# Nanobody design review: the Shimia thalassica DUF2147 protein

The target is the DUF2147 domain-containing protein from Shimia thalassica: MKTALRSVAIAATILTAGLAQADILGTWRTEPSDGATLDVKIAACGDALCGHVVDVNGGADASLIGTQIIKGMTGSDAAGYSGGQIFAPDTGKWYRSKISRSGNNISVSGCVAGGLICRSQIWTTR

The starting nanobody, numbered sequentially along its chain: QVQLVESGGGLVQAGDSLRLACAASGITISDYAIGWFRQAPGKEREYIARISQSGLLIYYADSVKGRYTISRDNAKNTAYLQMNSLKPEDTANYYCAARRALPFFSDPETFDYWGQGTQVTVSS

Folding the sequences together gives this model.
């Protein structure tokens, strides 16, 4: 009984702390690739979430600053974030993406083969 | 069937420049990240430069940073290493290597294909 009521209450009342905003909003640093990292700001864009590069470090090309690398993400911390794509600066291609909260970090993935083959990174808050 | 063939090595004097080329066959390098390595006699192989498939991520070892420039020409299926301000300590056998790009922020731990090497000798 209490567990079912808590599930309904979480959707209505207890979720007020997270109701207004997606918990993955903010600026995140990618995992390094030979010392190169990006700082990516995740923000609302229409009905979805987008990510734009706000800074680069190491050998990442400065032309990436201001470019969109996440688009069309939807969802929540509870359901996970999906339906969108991520741009991989190493390959120069867009991939189907999923994002999930992992403690104080986010797990960001890129997938091929209809989502069957995925690689994930842990991005850390800036 | 896959070959990486380095060229452009030779004997030069300190302060000179050289341009190495890495011509590929049996693969399309637009699907690969390209790395350059060097090995002096009696020394461990040194990872000195890498360029991602897109060209947007580039790495240089501190020993060559500011003097070497890696580039790629996917239309010619070739990568390059421009080496400026050469020093006698740059004397080594230089190898290119190719790693298939992974779908998302690739991990540079291994390379799939290696060239035979080209010798660079820098006299003082």
């Amino acid at each position: 009984m209490k567990t079912a009521l808590r599930s309904v209450a979480i959707a209505a009342t207890i979720l007020t702390a997270g109701l207004a905003q997606a918990d993955i909003l903010g600026t995140w640093r990618t995992e390094p690739s030979d010392g190169a990292t990006l700082d990516v700001k995740i923000a609302a864009c229409g009905d979805a979430l987008c990510g734009h590069v706000v800074d680069v470090n190491g050998g990442a090309d400065a032309s990436l600053i201001g470019t969109q690398i996440i688009k069309g993400m939807t969802g929540s911390d509870a359901a996970g974030y999906s339906g969108g794509q991520i741009f991989a600066p190493d390959t120069g291609k867009w991939y189907r993406s999923k994002i999930s909260r992992s403690g104080n970090n986010i797990s960001v993935s890129g997938c091929v083969a209809g989502g069957l083959i995925c690689r994930s990174q842990i991005w850390t808050t800036r | 069937q896959v070959q990486l063939v380095e060229s452009g090595g030779g004997l030069v004097q300190a302060g000179d420049s050289l341009r190495l080329a890495c011509a590929a066959s049996g693969i399309t390098i637009s699907d690969y990240a390209i790395g350059w390595f060097r090995q002096a006699p009696g020394k461990e192989r040194e990872y000195i430069a890498r360029i991602s498939q897109s060209g947007l991520l580039i790495y240089y070892a501190d020993s060559v940073k500011g003097r070497y420039t890696i580039s790629r020409d996917n239309a010619k299926n070739t990568a390059y290493l421009q080496m400026n301000s050469l020093k006698p300590e740059d004397t080594a056998n230089y190898y290119c290597a190719a790693r298939r790009a992974l779908p998302f922020f690739s991990d540079p731990e291994t390379f799939d294909y290696w060239g035979q090497g080209t010798q660079v000798t820098v006299s003082s």

All structures and binding effects described here are computed, not measured.

## 1. L57T, Y59W, P103N and F104L

Combining L57T and Y59W in CDR2 with P103N and F104L in CDR3 gives a large predicted loss. In the starting nanobody, F104 lies against target I86, V108 to G110 and R119 to Q121. Binder P103 meets target Y95, and binder L57 rests on target A60, P89 and D90. Smaller or more polar side chains plausibly weaken this packing, but the variant cannot be placed reliably on the target. The starting design remains the current lead.

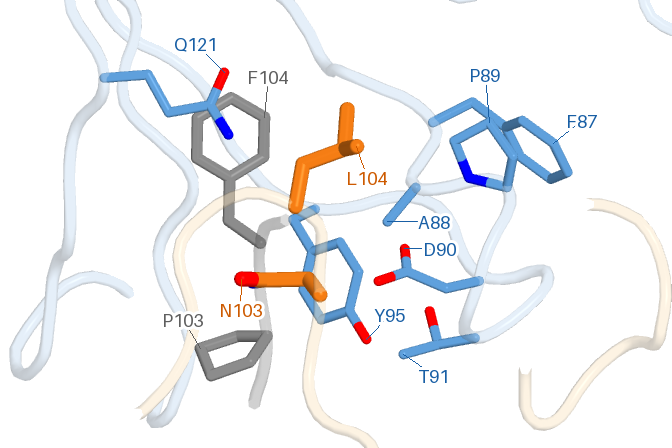
F104L and P103N near target F87 to T91, Y95 and Q121, with old side chains in gray, new ones in orange and target residues in blue. Each close-up shows one of several predicted models, with close polar atoms joined by dashes; the discussion ignores those that don't recur across predictions.

## 2. L102S, D107S and P108R

The CDR3 substitutions L102S, D107S and P108R leave predicted binding essentially unchanged. Binder L102 leans on target R119, which serine only grazes. Arginine gives up the contact of binder P108 with target D34, position 107 has no lasting partner either way, and binder F104 loses target S120. These contacts appear dispensable, unless the changes offset one another. None of the substitutions is kept.

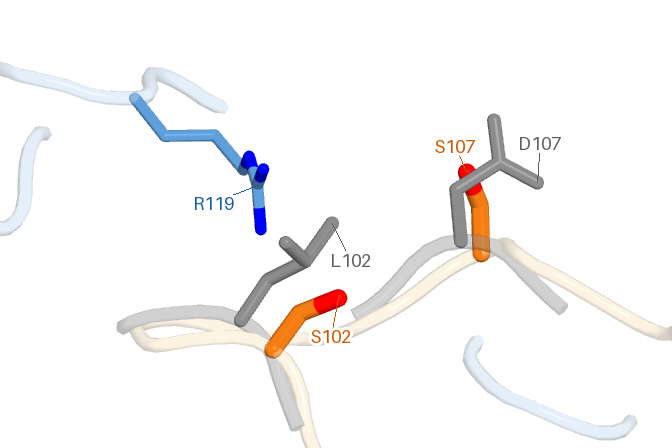
L102S and D107S shown with target R119.

## 3. R50T, L56R, Y59W and L102F

With R50T, L56R and Y59W in CDR2 and L102F in CDR3, the predicted loss is large. In the current lead, R50 forms a salt bridge with target D34, and L56 nestles against target L64, F87 and P89. Threonine cannot supply that charge, while arginine brings one to a nonpolar patch. Either could be costly, though no dependable complex emerges to show it. The current lead stands.

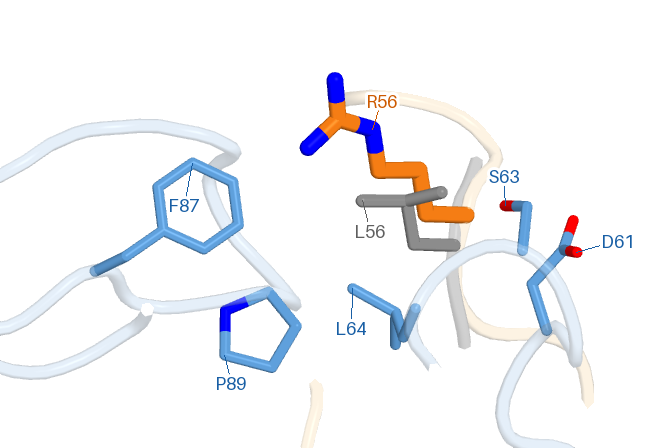
L56R, overlaid on the earlier design's pose, beside target D61, S63, L64, F87 and P89.

## 4. R50K, S52D and Q53L

This step makes R50K, S52D and Q53L in CDR2 and is dropped after a large predicted loss. Binder S52 sits against target D90, so an aspartate there may be repelled. Binder Q53 shares a backbone hydrogen bond with the same residue and touches target T91. Lysine keeps the charge of binder R50 but may not reproduce its reach to target D34. These remain inferences, since the variant's placement is uncertain.

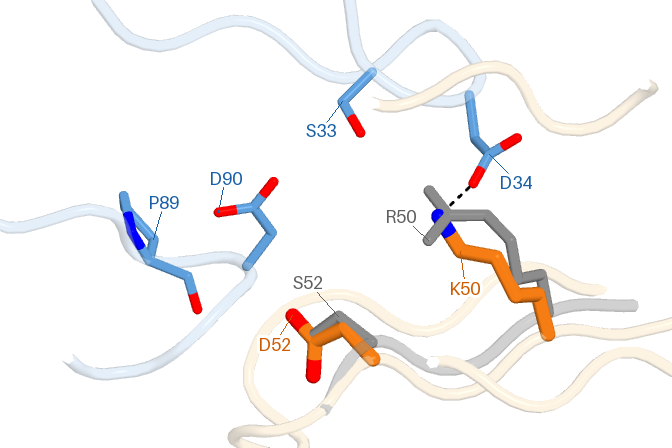
R50K and S52D with target S33, D34, P89 and D90.

## 5. Y32A, Q53R and P103G

Y32A, Q53R and P103G, one in each CDR, produce a large predicted loss. Binder Y32 has no persistent target contact, whereas binder Q53 and P103 meet target T91 and Y95, respectively. Glycine removes the proline ring and may loosen CDR3, and arginine may fit poorly beside the target loop. Without a credible bound model the cause stays open, and the current lead is retained.

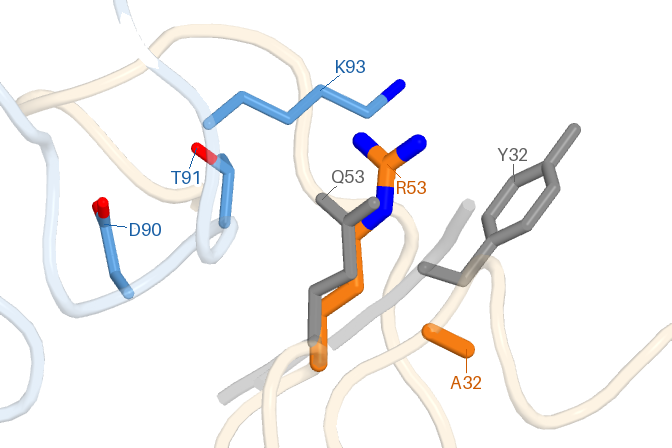
Q53R and Y32A with target D90, T91 and K93.

## 6. R50P, S52N, I58G and F104E

Substituting R50P, S52N and I58G in CDR2 and F104E in CDR3 leads to a large predicted loss, with no trustworthy placement. Proline cannot form the salt bridge to target D34, and glutamate puts a charge where the binder's ring covers target I86 and V108. Binder I58 bonds to target G59 through the backbone, a pairing that flexible glycine might destabilize. Nothing is carried forward.

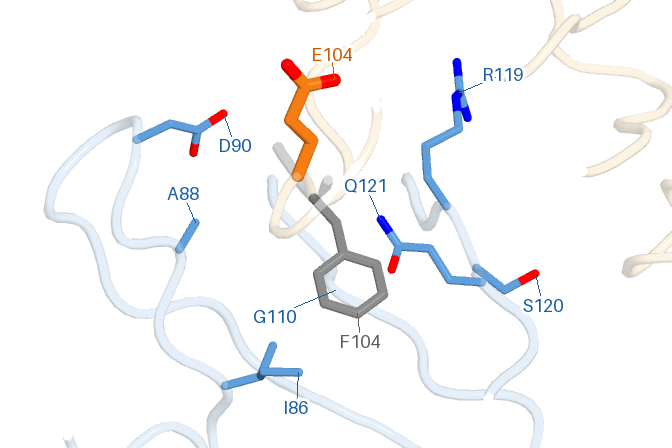
F104E among target I86, A88, D90, G110 and R119 to Q121.

## 7. S54P, L56I and F104W

For S54P and L56I in CDR2 with F104W in CDR3, the result is a large predicted loss. Binder S54 hydrogen-bonds to the backbone of target P89 and D90, and proline has neither a hydroxyl nor an amide hydrogen to offer. The other substitutions stay hydrophobic but change shape, which closely fitted sites may not tolerate. The complex is too uncertain to separate these effects, so the set is dropped without a clear cause.

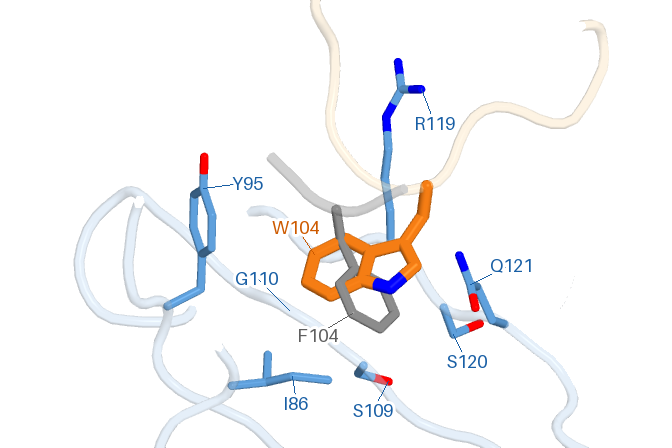
F104W with target I86, Y95, S109, G110 and R119 to Q121.

## 8. G55H, L56K and P103F

G55H and L56K in CDR2, together with P103F in CDR3, bring a large predicted loss, and the nanobody shifts on the target. Binder K56 keeps the backbone bond to target D61 and adds a hydrogen bond to target S63, but leaves target F87 and P89. Histidine loses glycine's faint contact with target D61, and binder F103 meets target R119 instead of Y95.

Packing also lapses between binder R50 and target D34, binder L57 and target P89, and binder F104 and target V108. A disturbed hydrophobic seat for CDR2 is a plausible cause. The current lead is unchanged.

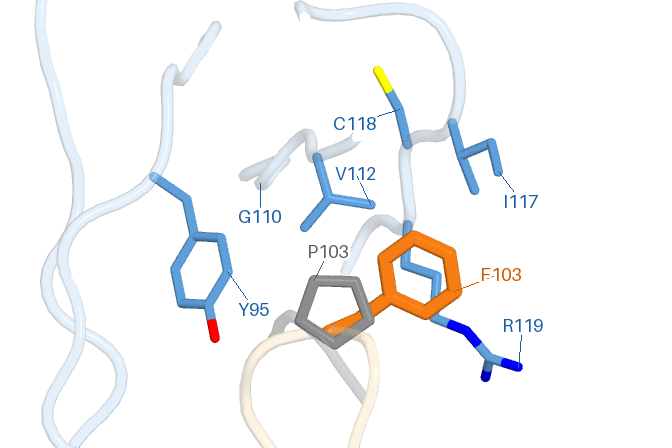
P103F with target Y95, G110, V112 and I117 to R119.

## 9. Q53E, Y59R, F104Y and F105M

Pairing Q53E and Y59R in CDR2 with F104Y and F105M in CDR3 yields a large predicted loss. Glutamate would bring negative charge near target D90, and tyrosine adds a hydroxyl to the closely surrounded binder F104. Methionine replaces a ring that rests on target P89 and Q121. No reliable bound arrangement shows which change matters, and none is kept.

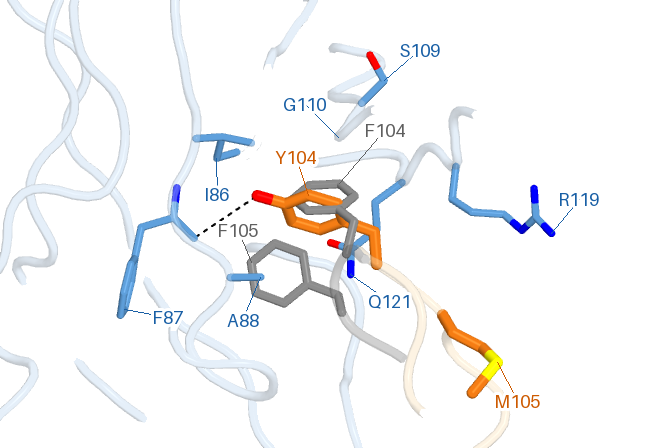
F104Y and F105M with target I86 to A88, S109, G110, R119 and Q121.

## 10. T28A, P103F, F105E and D107P

T28A in CDR1, together with P103F, F105E and D107P in CDR3, brings a large predicted gain. Where binder P103 meets only target Y95, F103 spreads across target Y95, G110, V112 and R119 and makes a backbone hydrogen bond to that arginine. Binder E105 gives up phenylalanine's packing and backbone bonds, merely brushing target D90 and R119. Binder F104 now makes a backbone bond to target D90 and gains target A88, while losing V108 and G110. Binder P107 skims target D34, and position 28 stays out of contact.

The broader aromatic packing is a likely contributor, but P103F is also part of the loss in step 8, so context matters. All four substitutions enter the current lead.

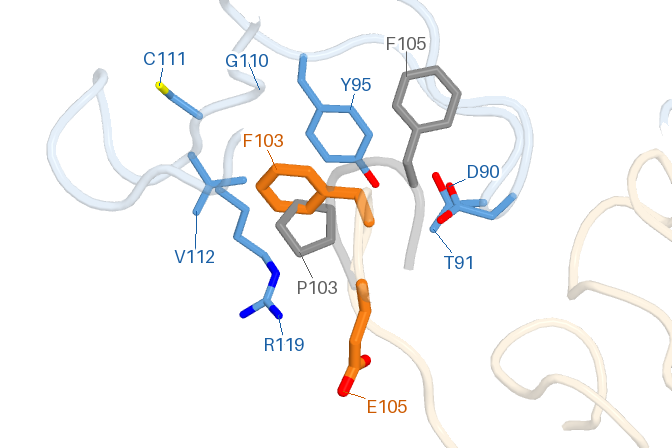
P103F and F105E with target D90, T91, Y95, G110 to V112 and R119.

## 11. A33N, P108R and E109G

Adding A33N in CDR1 and P108R and E109G in CDR3 gives a predicted gain. Binder positions 33 and 109 have no lasting target contact before or after, and binder R108 only begins to graze target D34. Elsewhere, binder R50 acquires a hydrogen bond to target S33. A more positive CDR3 may suit this acidic loop, but the contacts explain little. This variant becomes the current lead.

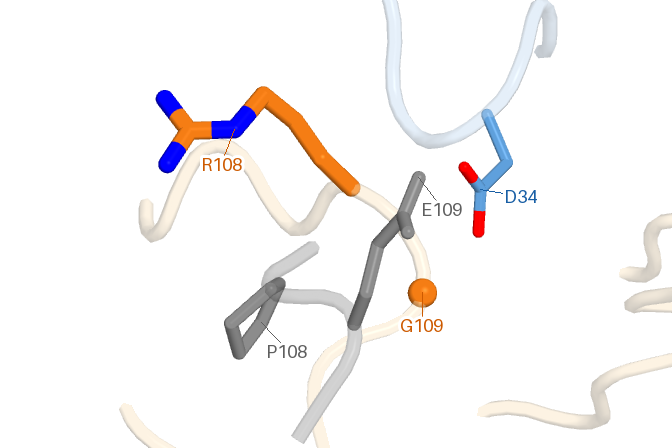
P108R and E109G shown with target D34.

## 12. R99G, A101P and E105F

Within CDR3, R99G, A101P and E105F cause a large predicted loss. The restored binder F105 reaches target T30, L38, P89 and Q121, and binder P101 presses more closely on target T91. Binder L56 also regains target P89, and binder S106 makes a backbone bond to target S33. However, binder F104 loses its backbone bond to target D90 and its contact with target S120. Position 99 has no steady partner but could influence loop shape. A poorer seat for binder F104 may outweigh the added contacts, and the current lead holds.

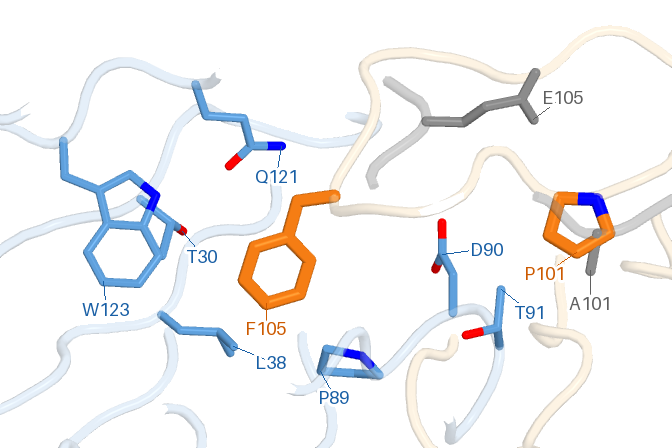
E105F and A101P, with the old binder overlaid on the new pose, near target T30, L38, P89 to T91 and Q121.

## 13. Y32F, I58T, A101P and E105F

Here A101P and E105F come with Y32F in CDR1 and I58T in CDR2, and the predicted loss is large. Binder F32 stays off the target, and T58 preserves the backbone bond to target G59. Binder P101 again meets target T91, while F105 makes only glancing contacts. Although binder R50 gains interactions, including a salt bridge to target D90, binder F104 again loses its backbone bond to that residue. The repetition casts suspicion on A101P, E105F or both, without separating them. The variant is discarded.

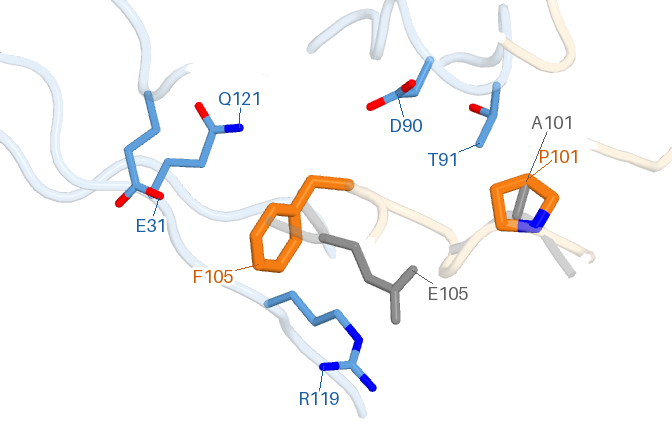
E105F and A101P with target E31, D90, T91, R119 and Q121.

## 14. L102I, F103H, F104I and S106Q

Changing CDR3 through L102I, F103H, F104I and S106Q ends in a large predicted loss. In the current lead, F103 covers target Y95, G110 to V112 and R119, while S106 hydrogen-bonds to target E31. Histidine is more polar than phenylalanine, isoleucine lacks its flat face, and glutamine may overreach serine's partner. Any of these could matter, as the variant has no well-defined placement. The current lead stays.

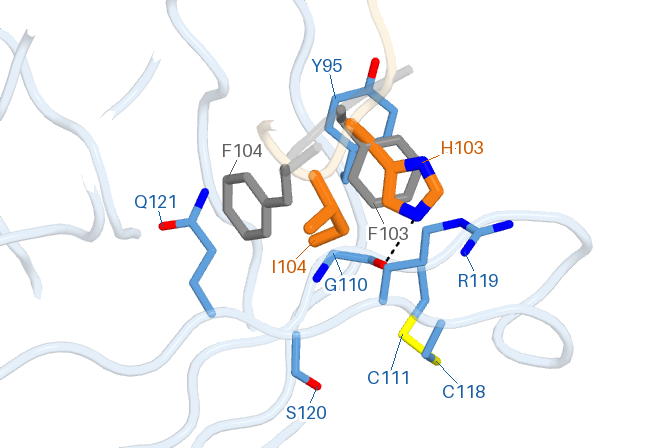
F103H and F104I with target Y95, G110, C111 and C118 to Q121.

## 15. R50W, I58P, F104V and S106T

R50W and I58P in CDR2, with F104V and S106T in CDR3, register a large predicted loss. Tryptophan cannot replace the salt bridge to target D34, proline may disrupt backbone pairing with target G59, and valine offers much less surface than binder F104. Threonine retains a hydroxyl, but the complex is too uncertain to tell whether it still reaches target E31. These substitutions are not adopted.

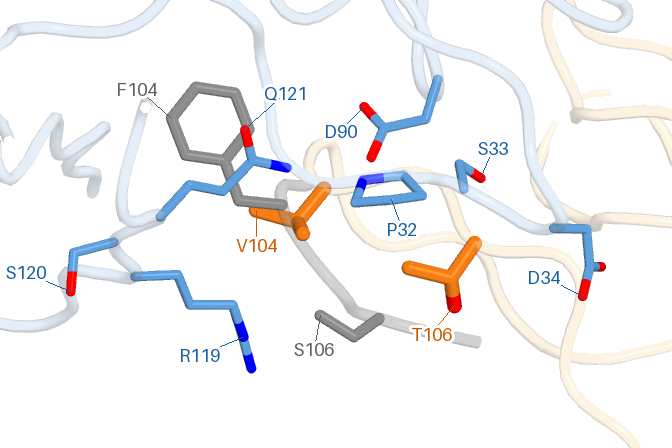
F104V and S106T, overlaid on the earlier design's pose, with target P32 to D34, D90 and R119 to Q121.

## The resulting design and what the target favors

The best design is the one from step 11, a large predicted gain over the start with a confidently modelled interface. It carries T28A, A33N, P103F, F105E, D107P, P108R and E109G.

Its sequence is: QVQLVESGGGLVQAGDSLRLACAASGIAISDYNIGWFRQAPGKEREYIARISQSGLLIYYADSVKGRYTISRDNAKNTAYLQMNSLKPEDTANYYCAARRALFFESPRGTFDYWGQGTQVTVSS

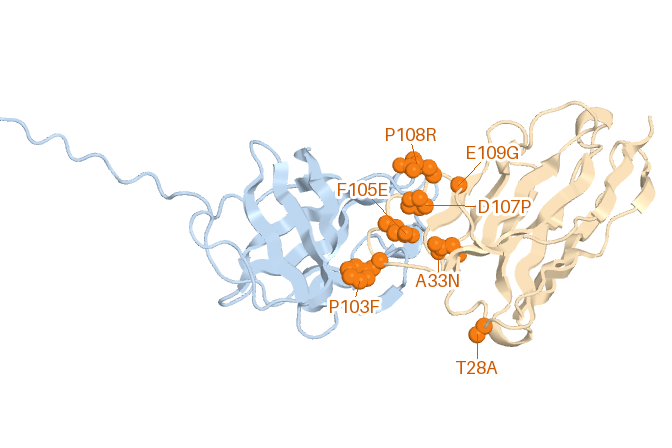
The whole final complex, with the target in pale blue, the binder in pale orange and side chains that differ from the start as orange spheres.

Every step changes several residues, so preferences at single positions are inferences. In CDR3, the predictions favor neighboring phenylalanines: binder F103 over target Y95, G110 to V112 and R119, and binder F104 against target I86, A88, V108, S109 and R119 to Q121, with its backbone bonded to target D90. Every variant that replaces F104, even with another aromatic residue, shows a large predicted loss. The favored loop also has A101, E105 and S106, whose small polar side chain lies by target E31. Binder positions 102, 107 and 108 appear more tolerant.

In CDR2, the predictions favor the starting chemistry. Binder R50 supplies positive charge for target D34, which framework Y47 also hydrogen-bonds. Small, polar S52 and S54 flank Q53 against the target's P89 to T91 loop. Binder L56 gives nonpolar cover to target L64 and F87, and binder L57 to target A60 and P89, while the backbones of binder L56 and I58 pair with target D61 and G59.

The predictions disfavor designs that replace binder R50 or F104, put charge at 56, place acids at 52 or 53, introduce proline into CDR2, or combine P101 with F105. They favor preserving the CDR2 hydrogen bonds and the seating of both phenylalanines over adding contacts at their expense.